Editing a minibinder against a Spiroplasma protein-tyrosine-phosphatase

The target is a protein-tyrosine-phosphatase from Spiroplasma.

Target sequence: MKKIVDNLYLGDRHSAPETSKLIISCAEEIFNEQNSGETSHFQKDEIHHYFNFEDYPKEEGISKSTLSEVISLMERNIPNQEVYVHCIWGVNRSASIVFMYLVKNKKIPATSFKAAQKAFQKIYPKFSPNPGWQLFLINNFPYNNLV

Starting binder, the first baseline: QPMTPDEVFYAAYRLSKRNRPAIDAVLAARYEVIQAERAGAPDERIEEILERFLERLPELLPTAPVRDLARRFREATQ

Computed backbone of the complex, before any changes:
Amino acid sequence: MKKIVDNLYLGDRHSAPETSKLIISCAEEIFNEQNSGETSHFQKDEIHHYFNFEDYPKEEGISKSTLSEVISLMERNIPNQEVYVHCIWGVNRSASIVFMYLVKNKKIPATSFKAAQKAFQKIYPKFSPNPGWQLFLINNFPYNNLV
Amino acid sequence: QPMTPDEVFYAAYRLSKRNRPAIDAVLAARYEVIQAERAGAPDERIEEILERFLERLPELLPTAPVRDLARRFREATQ
Repeated sequence: MKKIVDNLYLGDRHSAPETSKLIISCAEEIFNEQNSGETSHFQKDEIHHYFNFEDYPKEEGISKSTLSEVISLMERNIPNQEVYVHCIWGVNRSASIVFMYLVKNKKIPATSFKAAQKAFQKIYPKFSPNPGWQLFLINNFPYNNLV
Repeated sequence: QPMTPDEVFYAAYRLSKRNRPAIDAVLAARYEVIQAERAGAPDERIEEILERFLERLPELLPTAPVRDLARRFREATQ
């Protein structure tokens, strides 16, 4: 895992800090293991939230409403408690979501998409969005209108 | 003519979504390709990773569509 800003950690499925007060899973395959009957978001308990994101979607297959939900959850919690965000490998889905949070909340320089991506890759060199995620990130920058 | 890594992984992901060992293999191979690409690896190295992955995937998920994907990759790379 990697500390991104105060109270925000990003990493793979297995690296949640023991001090995490909120654990946000962004992987469709982990969401499916929960057998929740939900379509986009499942809160298992006070700590564990599961969001249903594909690793290899087309751009248009990425749900803005589901992204709005996870980013709002992060906005409500990061100021006050430790949050861990992950998918399987921590390089595409969870990293893209953390990147959007940072841009939207002005936590990194964001004069352009390229400048923001470069700034985030210095913090988190593993950041490697798949093509559909990359197009989404470019086309929806700076993420203020995810409704 | 050769299939790109993105073409391979898009197809393999769709075929493997409901089989946990298979989807884990898809995600691991994709990660390996990303690391190789970031290191500036030549196309031949990337093709070797894809070939190894597509030899393993039918063992984990022995379905006609998975075997067809592996066959199409081999035919496209000669």

Every structure and outcome here comes from a model's prediction, not from an experiment.

What does Y31F do in the binder's second helix?

Result: A large predicted loss, so the baseline stays. Binder Y31 rests against target W89 and V91, whereas the variant cannot be placed reliably on the target. Phenylalanine keeps the ring and lacks only the hydroxyl, so these contacts do not explain the loss.

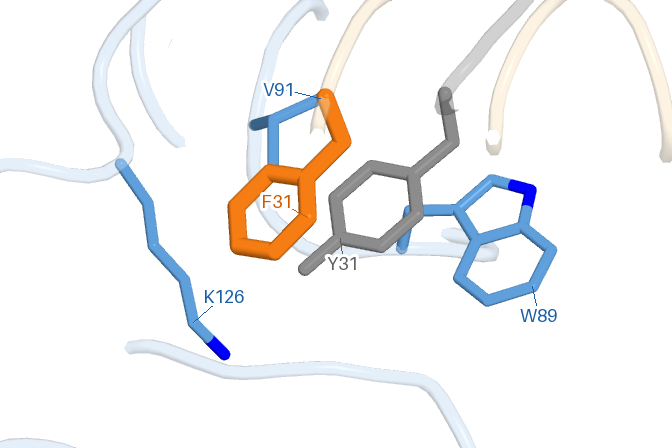
Y31F beside target W89, V91 and K126, with the old side chain gray, the new one orange and target residues blue. Throughout, dashed lines are the polar contacts of just the one model drawn; the description keeps to bonds found in a majority of the models.

How does the second helix respond to R20Q+L27M+R30A?

Result: The predicted effect is strongly negative, and the edits are dropped. In the baseline, binder R20 forms a salt bridge with target E33, though near the like-charged target R13. Binder L27 lies against target E29, D55 and I88, and binder R30 touches target Y56 and hydrogen-bonds to target N130. The variant has no dependable pose, and no single edit can be blamed.

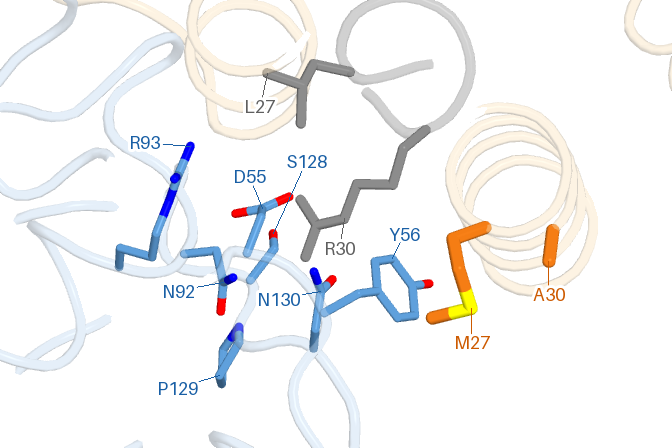
L27M+R30A laid onto the baseline's pose, among target residues including D55, Y56 and N130.

What happens when A28D adds an acid to the same helix?

Result: Essentially no predicted change, so the baseline keeps A28. Alanine and aspartate both only graze target W89, which may be why the added charge matters little here.

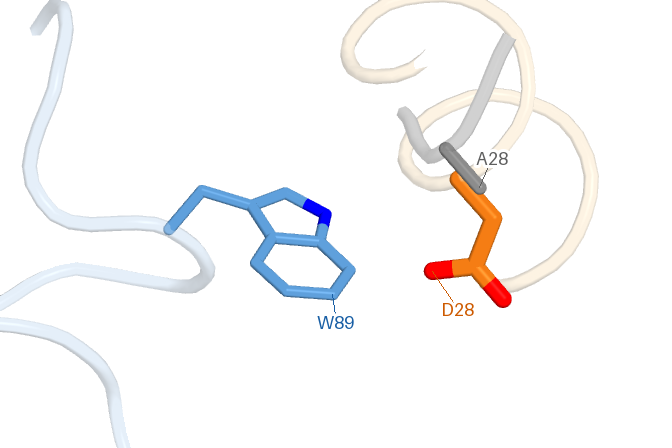
A28D beside target W89.

What follows from F9S in the first helix?

Result: The edit is predicted to destabilize the complex greatly and is discarded. Binder F9 sits against target Y56, and with serine no convincing arrangement emerges. A small polar side chain probably cannot replace the ring's broad nonpolar surface.

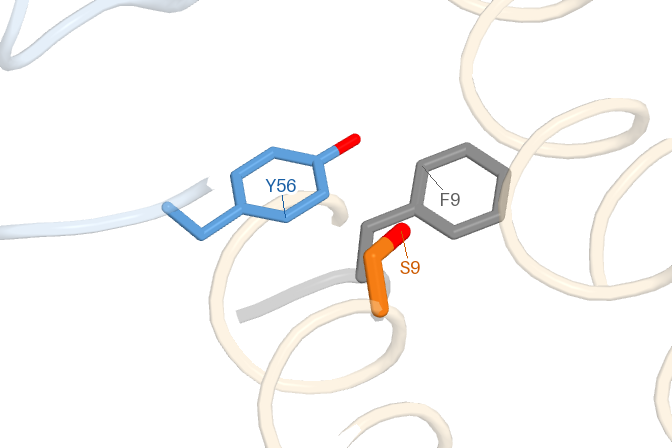
F9S beside target Y56.

How does R14H, also in the first helix, compare with the baseline?

Result: A predicted gain, and this variant becomes the baseline. Binder R14 forms a salt bridge with target E54 and a hydrogen bond to the backbone of target Y56. Histidine keeps only the hydrogen bond. The bridge may be dispensable because binder K17 also pairs with target E54, but the contacts leave the gain itself unexplained.

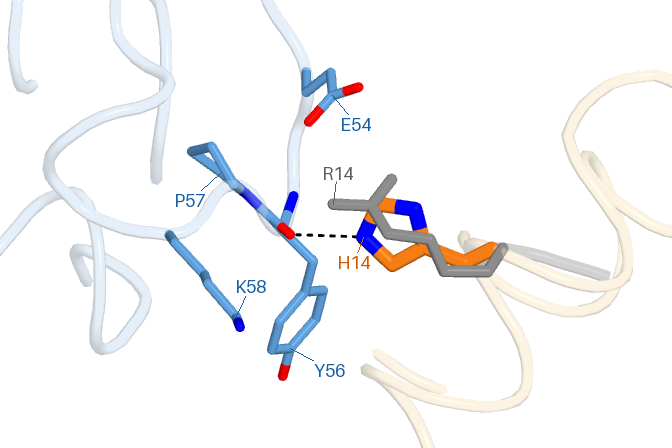
R14H with target E54, Y56, P57 and K58.

What does I23H change in the second helix?

Result: The edit is predicted to stabilize the complex greatly and joins R14H in the baseline. Binder I23 has no consistent contact with the target, while histidine leans on target E29 and hydrogen-bonds to it. Binder Y13 also gains a hydrogen bond to that glutamate. A compact hydrogen-bond donor seems to suit this acidic spot on a target helix.

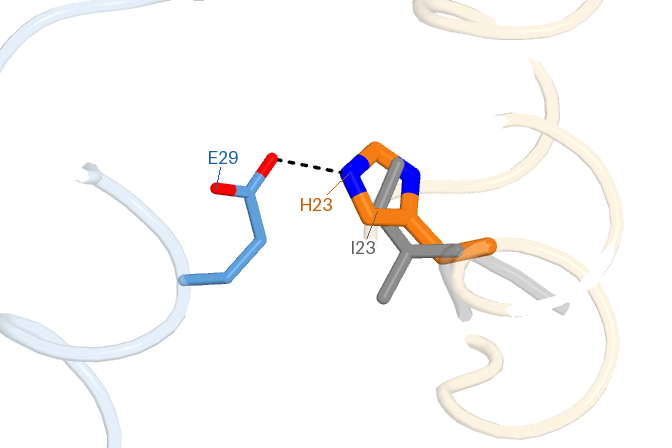
I23H beside target E29.

What if F9Y adds a hydroxyl in the first helix?

Result: The predicted effect is negative, so the binder keeps F9. Tyrosine still meets target Y56, but binder L27 loses its contact with target I88 and its backbone hydrogen bond to target W89. A hydrogen bond that the baseline now makes from binder R30 to target Y56 also disappears. The hydroxyl may nudge the neighboring interface out of alignment.

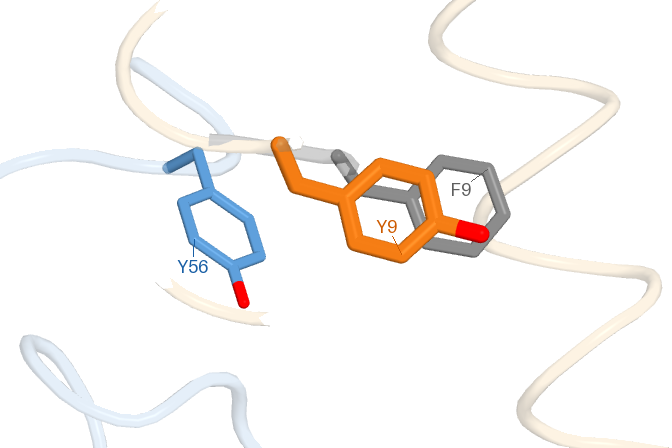
F9Y beside target Y56.

How does the complex respond to D6F, early in the first helix?

Result: A large predicted loss leaves the baseline unchanged. Binder D6 hydrogen-bonds to target Y56 and touches target P131, while the variant's position on the target is uncertain. Phenylalanine cannot make that side-chain bond and may be too bulky for the space.

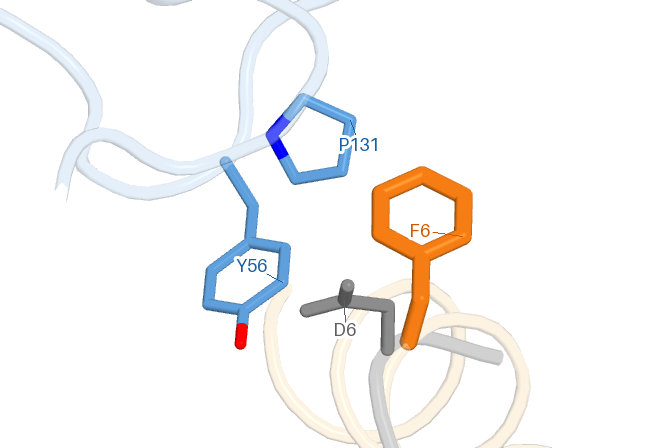
D6F with target Y56 and P131.

What comes of placing a positive charge in the second helix with H23K?

Result: The edit is predicted to destabilize the complex sharply, and binder H23 stays. Lysine still lies against target E29 and replaces histidine's hydrogen bond with salt bridges to target E28 and E29. Meanwhile, binder K17 loses its bridge to target E28, and binder Y13 loses contact with target E54. The new lysine may compete with binder K17, so an attractive charge pair can come at its neighbors' expense.

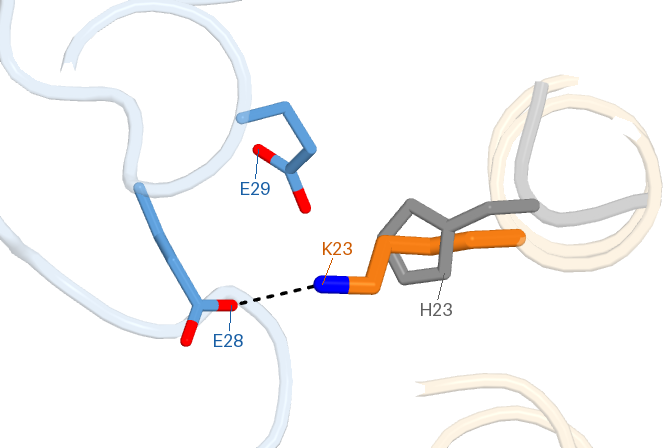
H23K with target E28 and E29.

What is the effect of A28D+Y31F+R38Q along the second helix?

Result: The predicted effect is positive, and all three edits enter the baseline. Binder D28 now hydrogen-bonds to target W89, while the backbone of binder L27 loses its bond to that residue. Binder F31 covers target W89 and V91 as tyrosine does. Binder Q38 keeps arginine's hydrogen bond to the backbone of target P125, gives up packing against target P125 and K126, and adds a hydrogen bond to target S128.

No edit can take the credit alone. On the starting binder, A28D is neutral and Y31F a large predicted loss, so an edit's effect appears to depend on the sequence around it.

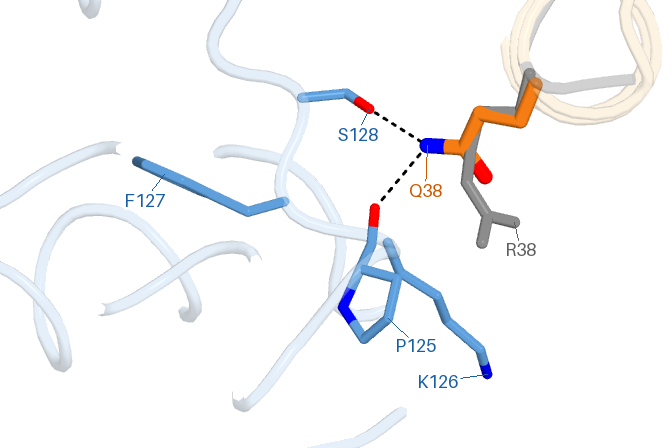
R38Q with target P125, K126, F127 and S128.

What does I46L do in the third helix?

Result: The predicted effect is about neutral, and the edit is not kept. Neither side chain engages the target consistently, which fits an exchange of similar nonpolar residues outside the interface.

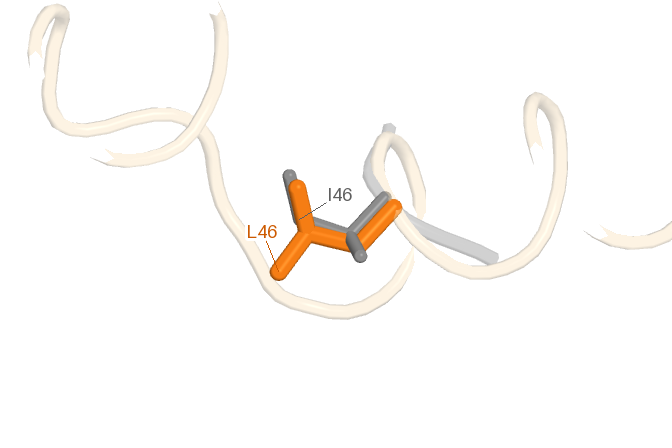
I46L, with no target residue near enough to draw.

How does the second helix fare with F31V?

Result: A predicted loss, so the baseline retains F31. Valine reaches target W89 but no longer target V91, and binder R30 loses its hydrogen bond to target Y56. The smaller side chain is probably too short to span this nonpolar patch.

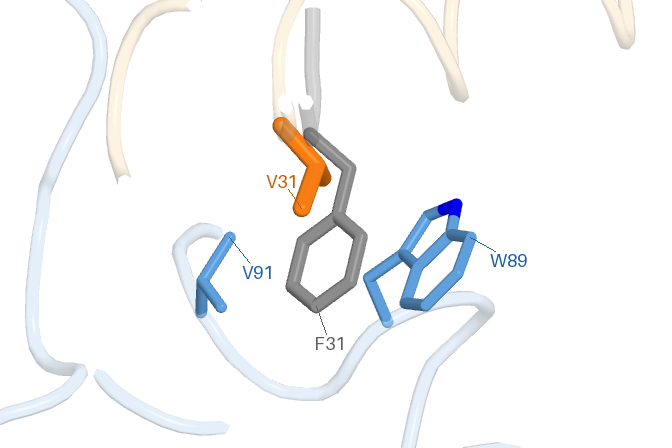
F31V with target W89 and V91.

What happens with Y10M+R30F+F31L, across the first two helices?

Result: The predicted effect is strongly negative, and the variant is set aside. The binder sits differently on the target. Binder Y10 contacts target Y56 and K58, whereas methionine contacts target Y56 and P131. Binder R30 hydrogen-bonds to target Y56 and N130, whereas phenylalanine lies against target P131 and Q134. Binder position 31 leaves target W89 and V91 for target F113, K114 and I138. Losing arginine's polar anchors may contribute, but the edits' effects cannot be separated.

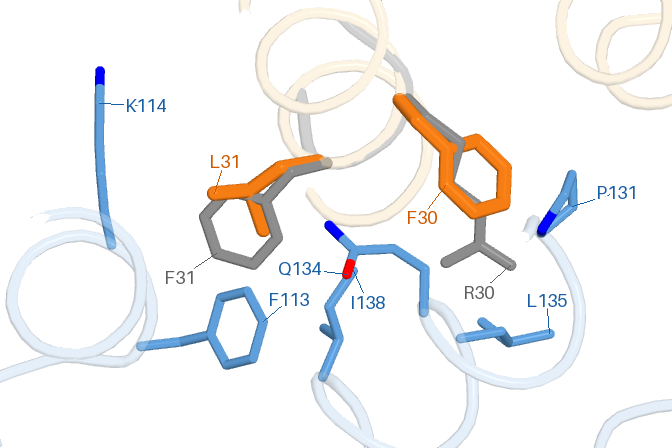
R30F+F31L with target F113, K114, P131, Q134, L135 and I138, the baseline binder laid onto the variant's pose.

What if F9W puts a larger ring in the first helix?

Result: The edit is predicted to destabilize the complex and is dropped. Tryptophan still touches target Y56, and binder Q38 gains a hydrogen bond to the backbone of target K126. However, binder L27 parts from target I88, and the hydrogen bonds from binder D28 to target W89 and from binder R30 to target Y56 vanish. As with tyrosine, extra bulk here seems to disturb the second helix's contacts.

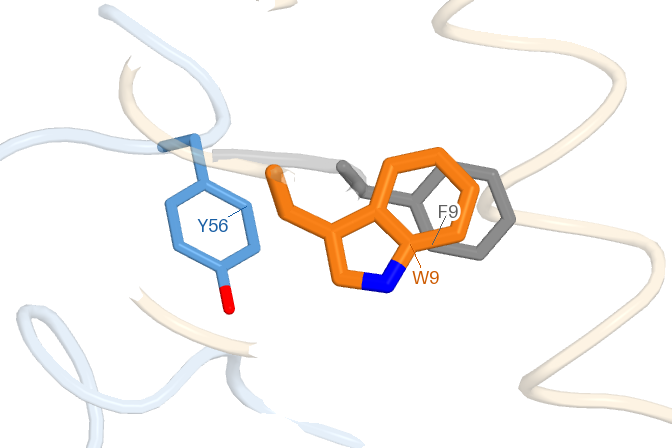
F9W beside target Y56.

How does L27K play out in the middle of the second helix?

Result: The predicted loss is large, and the binder keeps L27. Leucine nestles against target E29, D55 and I88, while the lysine variant has no trustworthy placement. Despite the nearby acids, this site may need branched nonpolar packing more than a positive charge.

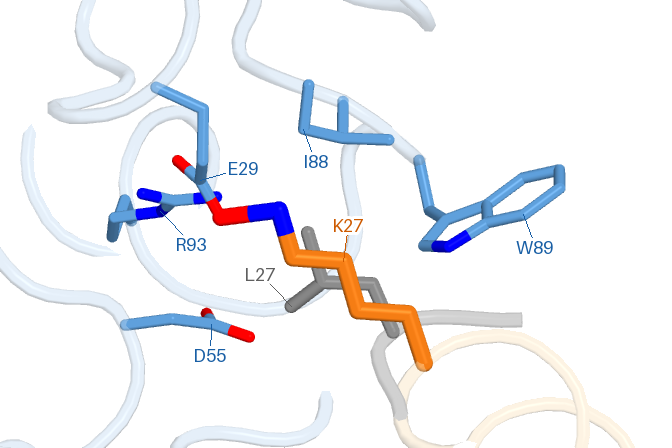
L27K with target E29, D55, I88, W89 and R93.

What does Y13E do in the first helix?

Result: The edit is predicted to destabilize the complex severely and is not kept. Binder Y13 hydrogen-bonds to target E28, E29 and the backbone of D55, and lies along target E54, D55 and Y56. With glutamate, the model finds no reliable arrangement. The edit removes the ring and puts a negative charge among acids, so lost packing and repulsion are both plausible causes.

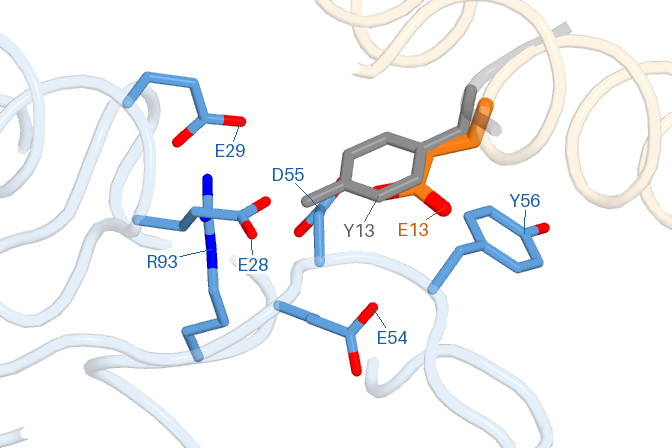
Y13E with target E28, E29, E54, D55, Y56 and R93.

The best design overall is R14H+I23H+A28D+Y31F+R38Q, a large predicted gain over the start, with a confidently modelled interface.

Final sequence: QPMTPDEVFYAAYHLSKRNRPAHDAVLDARFEVIQAEQAGAPDERIEEILERFLERLPELLPTAPVRDLARRFREATQ

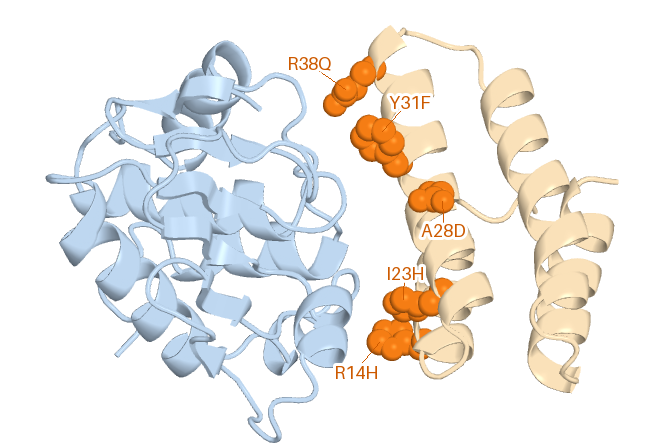
The final complex, with the target pale blue, the binder pale orange and side chains that differ from the start as orange spheres.

The predictions favor a binder whose first two helices surround target Y56 and complement the acids nearby. Around that tyrosine, they favor binder D6 as a small hydrogen-bond acceptor, F9 as a plain aromatic ring, and histidine over arginine at position 14. Binder Y10 and R30 also contact it, though neither is tested alone. Facing the target's acids, they favor hydrogen-bonding rings at binder Y13 and H23 and nonpolar packing at L27, with the salt bridges of binder K17 intact. Across target W89 and V91, they favor an aromatic ring at binder position 31. The polar binder residues D28 and Q38 show a predicted gain only as a set with F31.

The predictions disfavor shrinking or enlarging binder F9, shortening position 31 to valine, and placing a bulky nonpolar group at position 6 or an acid at position 13. They also disfavor lysine at binder position 23 or 27, even though the facing target surface is acidic.